# Mutating a nanobody against a HicA family toxin

The target is an addiction module toxin of the HicA family, from Euryarchaeota.

Target sequence: MSRRTYSGKEIVKALDKWDYKRIDQTGSHAKLRYIHPDTGEKRTVIVPMHDEIATGTLRDIADQCGANDFQKFLDAIEDLL

Starting nanobody, numbered sequentially along the chain: EVQLVESGGGLVQPGGSLRLSCAASGFKIRYQPGYWVRQAPGKGLEWVSEIIGLGVYIKYPQSVRGRFTISRDNAKNTLYLQMNSLRPEDTAVYYCAKRGDEDYSYTTGLSGLVRGQGTLVTVSS

Backbone model:
């Protein structure tokens, strides 16, 4: 079932709990990065800091986080808010 | 006080299976990435599993992929590692772990993770 829309602030807040830390902000976009504690592998996510992020952009964010299932990604984000 | 208590280790023959448990207290495991790491005799720490979110991201190194499965029960605040097709090289003390609340730089690697006392898994004929 479709969920409510999400703001950039909400997405950044949730991703911070997954250890995606803000490393930069360029204009209205925040750049977050997760670094694996053993391998050093980096996952970088770009989050538009809008009040309402379009669904296609949320799918891009989920993909950048390595999520295999968009609805599970949204459910997990909502659980953190 | 943050605590992690591992259990379920033991002696098992090659090809066998074990399920490890990690009871967490002082924090909620659902809100942070969870890890299993291991230390074989005379070796350094090695990461063996990672889980983020409600299972939205799960990762394993090649050495255990297809044999180990991480999961968690958020209601019981417990992390699990199902280990199948065990090999002698899997012999190690196994720890569940989390990142410390103040470690935002990731500069300390696996030794900087908060972990329990561990549970010994011995795989031998």
């Amino acid at each position: 079932m479709s969920r409510r829309t999400y703001s950039g602030k909400e997405i950044v807040k949730a991703l911070d709990k997954w250890d995606y830390k803000r490393i930069d902000q360029t204009g209205s976009h925040a750049k977050l990065r997760y670094i694996h504690p053993d391998t050093g592998e980096k996952r970088t996510v770009i989050v538009p800091m809008h009040d309402e992020i379009a669904t296609g952009t949320l799918r891009d964010i989920a993909d950048q986080c390595g999520a295999n299932d968009f609805q599970k990604f949204l459910d997990a984000i909502e659980d953190l808010l | 006080e943050v605590q992690l208590v591992e259990s379920g280790g033991g002696l098992v023959q090659p090809g066998g299976s074990l399920r490890l448990s990690c009871a967490a207290s002082g924090f909620k495991i659902r809100y942070q990435p969870g890890y299993w790491v291991r230390q074989a005799p005379g070796k350094g720490l090695e990461w063996v599993s990672e889980i983020i979110g409600l299972g939205v991201y799960i990762k394993y190194p090649q050495s255990v992929r297809g044999r180990f499965t991480i999961s968690r029960d958020n209601a019981k605040n417990t992390l699990y590692l199902q280990m199948n097709s065990l090999r002698p090289e899997d012999t190690a003390v196994y720890y569940c772990a989390k990142r410390g609340d103040e470690d935002y730089s990731y500069t300390t690697g696996l030794s900087g993770l908060v972990r329990g006392q561990g549970t010994l898994v011995t795989v031998s004929s």

The structures here are computed, so every effect on binding is a prediction and not a measurement.

Variant 1. The binder's tyrosine 31, which rests against target Leu80 from the first binding loop (CDR1), is mutated to phenylalanine. Predicted affinity holds steady, and the starting design remains the parent sequence. Phe31 keeps the Leu80 contact, suggesting that the hydroxyl contributes little.

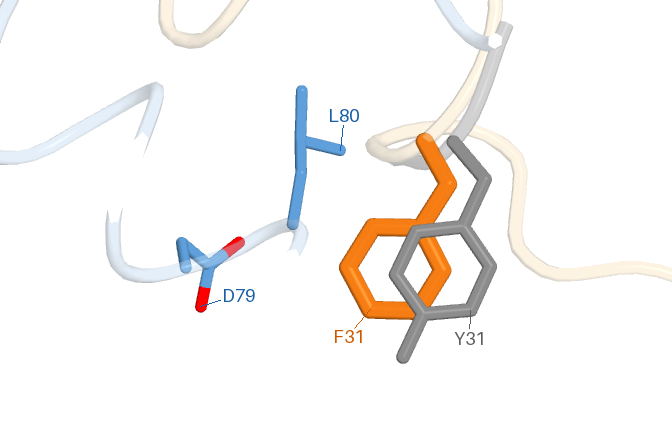
Tyrosine 31 to phenylalanine near target Asp79 and Leu80, with the old side chain gray, the new one orange and target residues blue. Dashes in these pictures mark polar contacts in a single prediction; the text counts only contacts that most of the models share.

Variant 2. Three mutations arrive in the binder's CDR3: arginine 99 to tyrosine, tyrosine 106 to proline and glycine 109 to asparagine. Arg99 forms a salt bridge with target Asp19, Tyr106 lies against target Ile35, and Gly109 grazes target Pro37. Predicted affinity falls, and the set is dropped. The binder cannot be placed reliably, so its new contacts are unknown and no single mutation can be blamed.

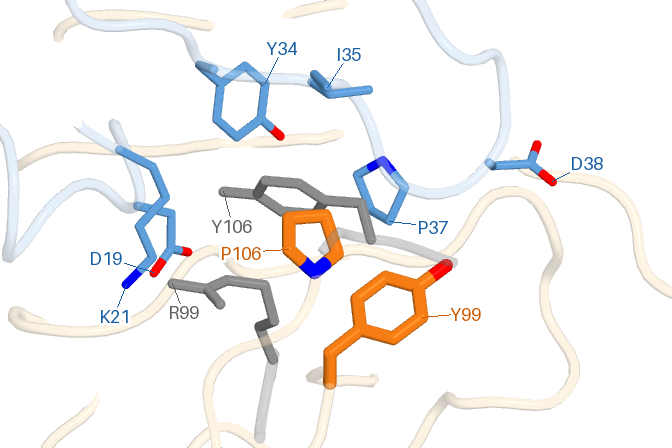
Arginine 99 to tyrosine and tyrosine 106 to proline, with target Asp19, Lys21, Ile35 and Pro37.

Variant 3. The binder takes glycine 53 to tryptophan, arginine 99 to tyrosine and leucine 110 to phenylalanine. Gly53 in CDR2 brushes target Trp18, Arg99 pairs with target Asp19, and Leu110 in CDR3 sits against target Pro37 and Asp38. The combination lowers predicted affinity and is discarded. No dependable binding arrangement emerges; crowding by larger rings and loss of the salt bridge are both possible causes.

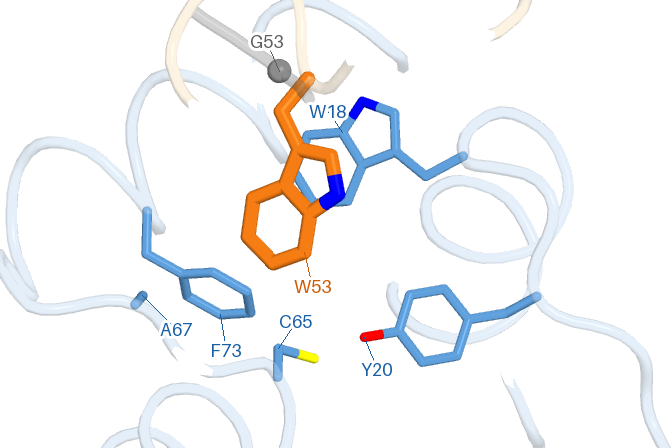
Glycine 53 to tryptophan among target Trp18, Tyr20, Cys65, Ala67 and Phe73.

Variant 4. In the binder's CDR2, isoleucine 52 to methionine replaces a side chain that leans on target Trp18. With predicted affinity about the same, the parent sequence stays. Met52 meets target Tyr34 instead, while binder Arg99 and Tyr106 pick up target Pro37 and Lys21, respectively. The flexible methionine seems to trade one aromatic neighbor for another without net benefit.

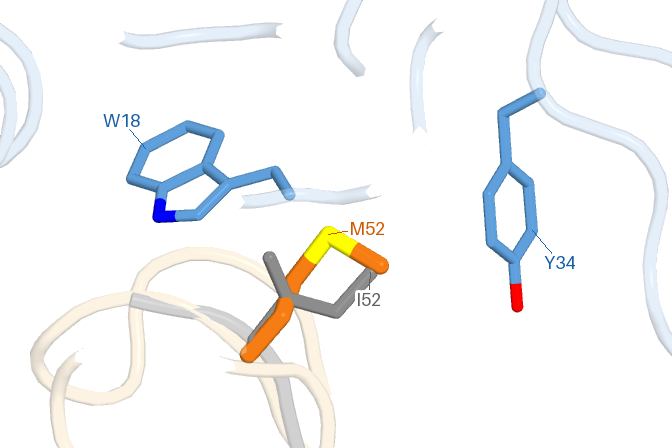
Isoleucine 52 to methionine beside target Trp18 and Tyr34.

Variant 5. Glycine 109 to tryptophan changes a binder residue that only skims target Pro37. Predicted affinity falls, so glycine stays. The modeled complex is too uncertain to show contacts, but a large ring may not fit beside this target loop, or CDR3 may need glycine's backbone freedom.

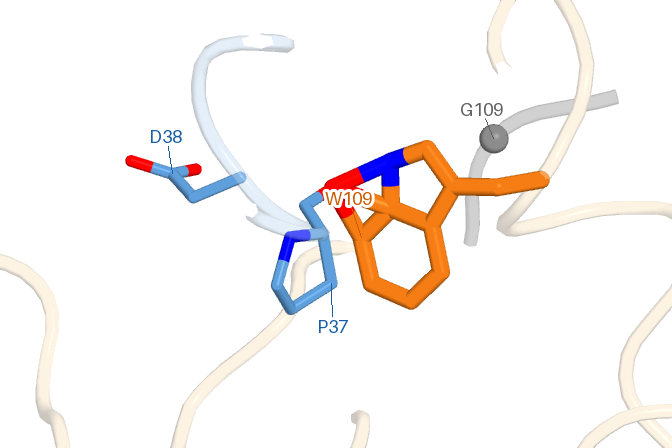
Glycine 109 to tryptophan near target Pro37 and Asp38.

Variant 6. The binder's glutamine 32, in glancing contact with target Lys17, is mutated to glutamate. There is no appreciable change in predicted affinity, and the mutation is not kept. Glu32 remains at the fringe of Lys17 without forming a salt bridge: neighboring opposite charges do not necessarily pair.

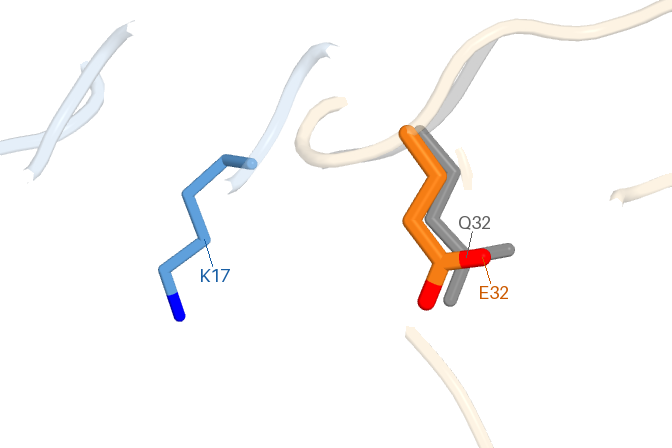
Glutamine 32 to glutamate beside target Lys17.

Variant 7. Tyrosine 35 to valine alters a binder residue that hydrogen-bonds to target Tyr34 and rests on target Pro37. Predicted affinity falls, and tyrosine is retained. The variant's placement is unresolved, but valine has neither a hydroxyl nor a ring's reach, so it probably cannot reproduce those interactions.

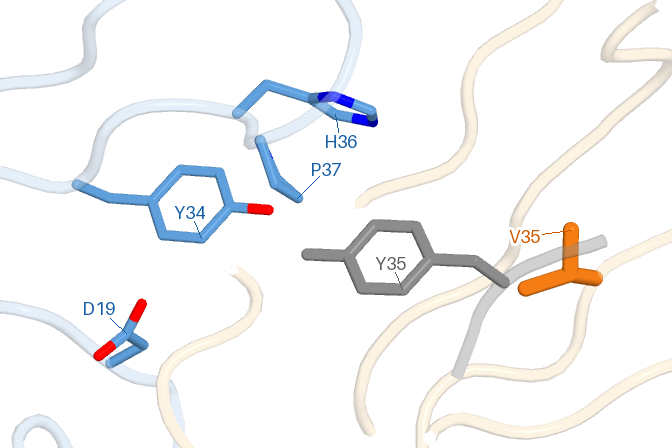
Tyrosine 35 to valine with target Asp19, Tyr34, His36 and Pro37.

Variant 8. The binder's leucine 54, lying against Ala76 on a target helix, is mutated to isoleucine. Predicted affinity is level, leaving the parent sequence in place. Ile54 only grazes target Ala76 and Asp79, and binder Trp47 loses a backbone hydrogen bond to target Asp38. Close packing at position 54 appears dispensable.

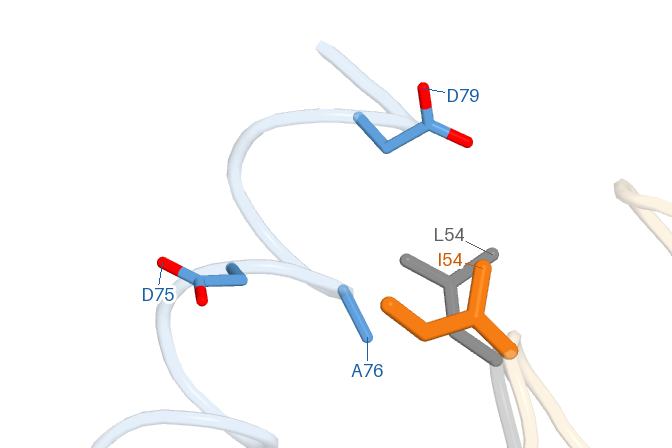
Leucine 54 to isoleucine near target Asp75, Ala76 and Asp79.

Variant 9. In the binder's CDR1, proline 33 to glutamine replaces a ring that touches target Trp18 and Asp19. Predicted affinity hardly moves, and the mutation is set aside. Gln33 contacts and hydrogen-bonds to target Tyr34, which may simply offset the packing given up.

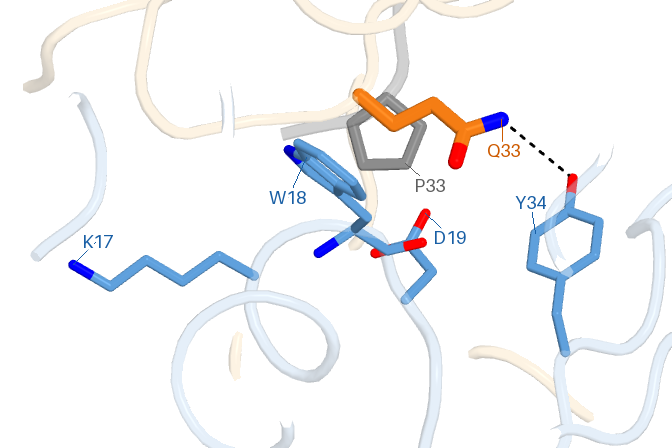
Proline 33 to glutamine with target Lys17, Trp18, Asp19 and Tyr34.

Variant 10. Arginine 99 to tyrosine now appears alone. The binder's arginine pairs with target Asp19, though it also lies near the like charge of target Lys21. Predicted affinity falls, and arginine stays. No trustworthy complex is available, but the result suggests that the salt bridge is worth more than any relief from repulsion. This mutation could also account for the losses in variants 2 and 3.

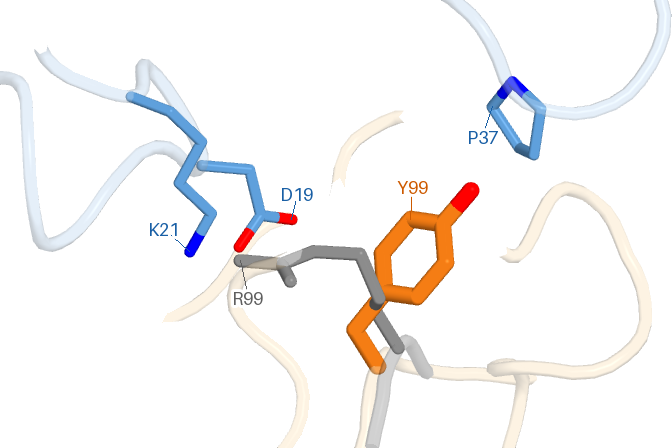
Arginine 99 to tyrosine near target Asp19, Lys21 and Pro37.

Variant 11. The binder receives tyrosine 31 to histidine, glutamate 50 to arginine and arginine 99 to lysine. Tyr31 touches target Leu80, Glu50 in CDR2 hydrogen-bonds to target Tyr34, and Arg99 pairs with target Asp19. Together they lower predicted affinity, and none is kept. The new contacts cannot be read with confidence. The charge reversal at 50 or lysine's different geometry at 99 might matter, but neither is tested alone.

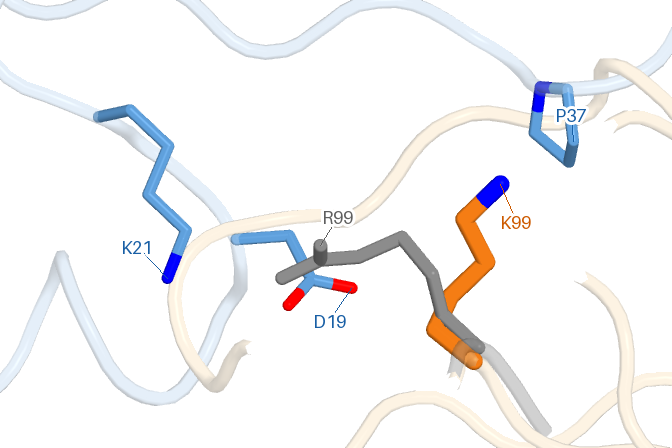
Arginine 99 to lysine, overlaid on the parent's pose, with target Asp19, Lys21 and Pro37.

Variant 12. The binder's CDR3 takes arginine 99 to tyrosine, tyrosine 104 to glutamate and tyrosine 106 to glycine. The original residues contact target Asp19, Lys21 and Ile35, respectively. Predicted affinity falls, and the parent sequence stands. Glu104 could in principle attract target Lys21, but the docking is too uncertain to tell, and losing Arg99 may be explanation enough.

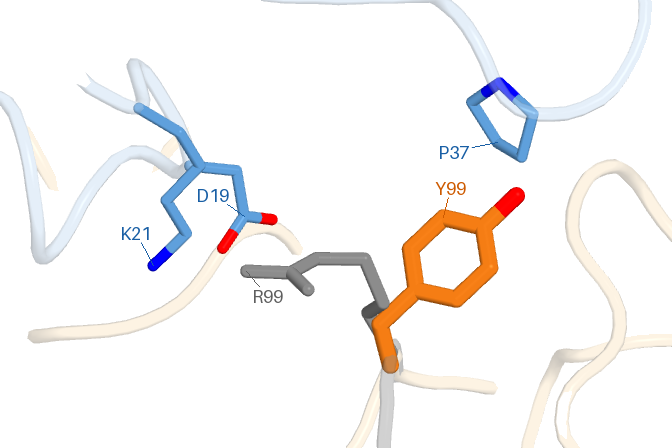
Arginine 99 to tyrosine, superposed on the parent's pose, with target Asp19, Lys21 and Pro37.

Variant 13. Tyrosine 31 to aspartate puts a short acid where the binder's ring meets target Leu80. Predicted affinity is essentially unchanged, and tyrosine stays. Asp31 only brushes target Lys17 and Leu80, and binder Leu54 loses its packing against target Ala76. Together with variant 1, this suggests that the side chain at 31 carries little of the interface.

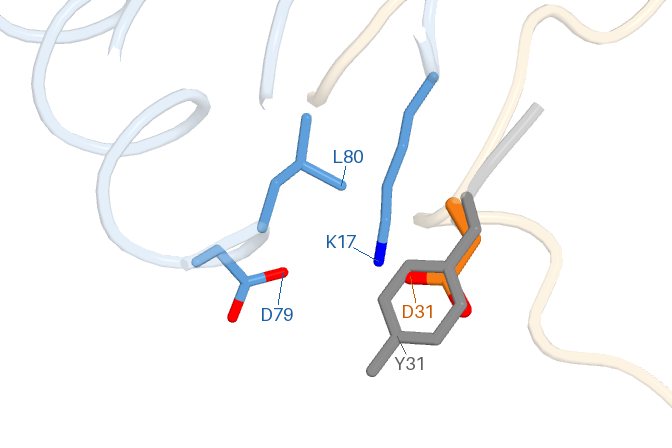
Tyrosine 31 to aspartate near target Lys17, Asp79 and Leu80.

Variant 14. The binder combines glutamine 32 to histidine, tyrosine 57 to phenylalanine and serine 111 to aspartate. Gln32 skims target Lys17, Tyr57 in CDR2 lies against target Arg43 and Gly66, and Ser111 in CDR3 has no consistent partner on the target. Predicted affinity rises, and this becomes the parent sequence. Phe57 settles against target Trp18, Cys65, Gly66 and Ala67, while His32 and Asp111 stay peripheral. Binder Glu50 gains a salt bridge to target Arg43, and binder Arg99 reaches target Pro37. Binder Lys59 loses its salt bridge to target Glu41 and approaches the like-charged Arg43. Removing the hydroxyl may let ring 57 occupy a less polar patch, although the three mutations cannot be credited separately.

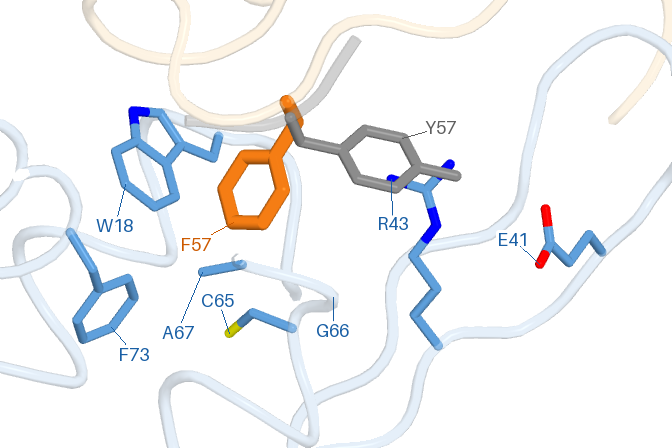
Tyrosine 57 to phenylalanine among target Trp18, Arg43, Cys65, Gly66 and Ala67.

Variant 15. The binder's proline 33, resting on target Trp18 and Asp19, is mutated to arginine. Predicted affinity rises sharply, giving a new parent sequence. Arg33 lies against target Trp18, Asp19 and Tyr34, hydrogen-bonds to the Trp18 backbone, and makes a backbone-to-backbone hydrogen bond with target Lys17. Binder Tyr35 gains a hydrogen bond to target Asp19, binder Val56 gains a backbone one to target Asn68, and binder Lys59 recovers its salt bridge. In exchange, binder Glu50, Ile52 and Leu54 lose their interactions with target Arg43, Tyr34 and Ala76, respectively. Replacing proline frees a backbone NH, but glutamine does that too, without benefit in the earlier parent. Arginine's length and positive charge near Asp19 therefore probably matter as well.

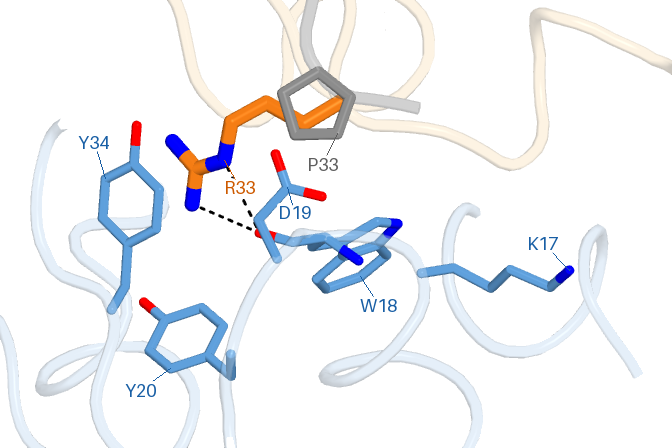
Proline 33 to arginine with target Lys17, Trp18, Asp19, Tyr20 and Tyr34.

Variant 16. Glutamate 50 to aspartate shortens a binder side chain that now hydrogen-bonds to target His36. Predicted affinity falls, so glutamate is kept. Asp50 preserves that bond, and binder Phe57 gains packing against target Cys65 and Ala67. However, binder Trp47 and Val56 lose their backbone hydrogen bonds to target Asp38 and Asn68, and binder Tyr31 leaves target Asp79. Reaching His36 with a shorter side chain may shift the whole binder.

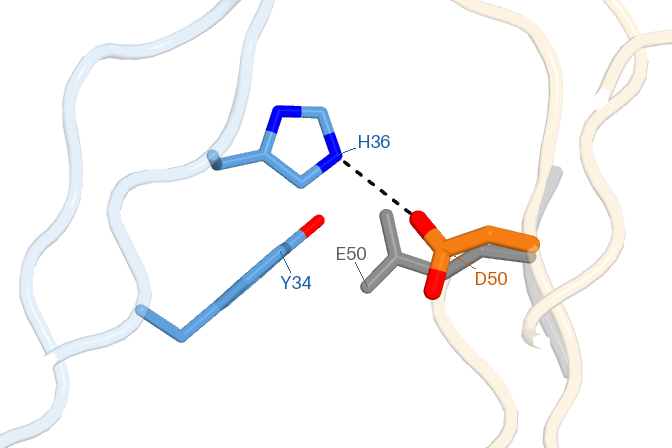
Glutamate 50 to aspartate beside target Tyr34 and His36.

Variant 17. Arginine 33 to tryptophan replaces the binder residue that engages target Lys17, Trp18, Asp19 and Tyr34. The fall in predicted affinity is large, and arginine stays. Trp33 still touches Asp19 and Tyr34 and bonds to the Trp18 backbone, but lacks the Lys17 bond and the Trp18 packing. Binder Tyr31, Tyr35 and Tyr106 lose interactions with target Asp79, Asp19 and Lys21, respectively, though binder Leu113 gains target Pro37. A rigid, neutral ring seems unable to support the network that forms around arginine.

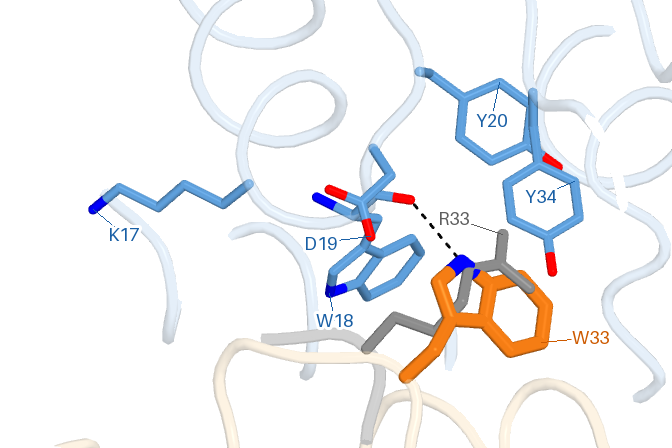
Arginine 33 to tryptophan with target Lys17, Trp18, Asp19, Tyr20 and Tyr34.

The best design is variant 15, carrying glutamine 32 to histidine, proline 33 to arginine, tyrosine 57 to phenylalanine and serine 111 to aspartate. Its predicted affinity is far above that of the start, and its interface is modeled with moderate confidence.

Final sequence: EVQLVESGGGLVQPGGSLRLSCAASGFKIRYHRGYWVRQAPGKGLEWVSEIIGLGVFIKYPQSVRGRFTISRDNAKNTLYLQMNSLRPEDTAVYYCAKRGDEDYSYTTGLDGLVRGQGTLVTVSS

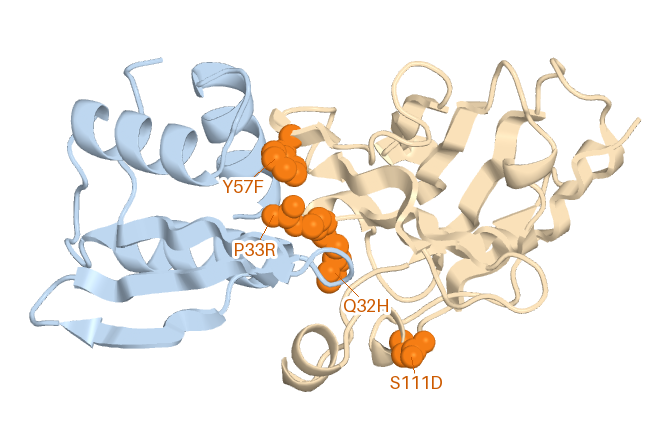
The final complex, with the target pale blue, the binder pale orange and side chains that differ from the start as orange spheres.

Against this target, the predictions favor long, positively charged side chains facing its Asp16 to Asp19 segment. Binder Arg33 hydrogen-bonds to the backbone there, while binder Arg99 forms salt bridges with both aspartates. They also favor tyrosine at binder position 35, linking target Asp19, Tyr34 and Pro37, and the full length of glutamate at 50, reaching target His36. Binder Phe57 is favored in the company of His32 and Asp111, with its own share unknown.

The modeled interface also includes binder Trp47 and Leu110 on the target loop around Asp38, binder Val56 against target Ala67, Lys72 and Phe73, and salt bridges from binder Arg30 and Lys59 to target Asp79 and Glu41. None of these is tested alone. Binder positions 31, 32, 52 and 54 tolerate the single mutations tried without gaining from them. The predictions argue against tryptophan at binder position 33 or 109, tyrosine at 99, valine at 35 and aspartate at 50.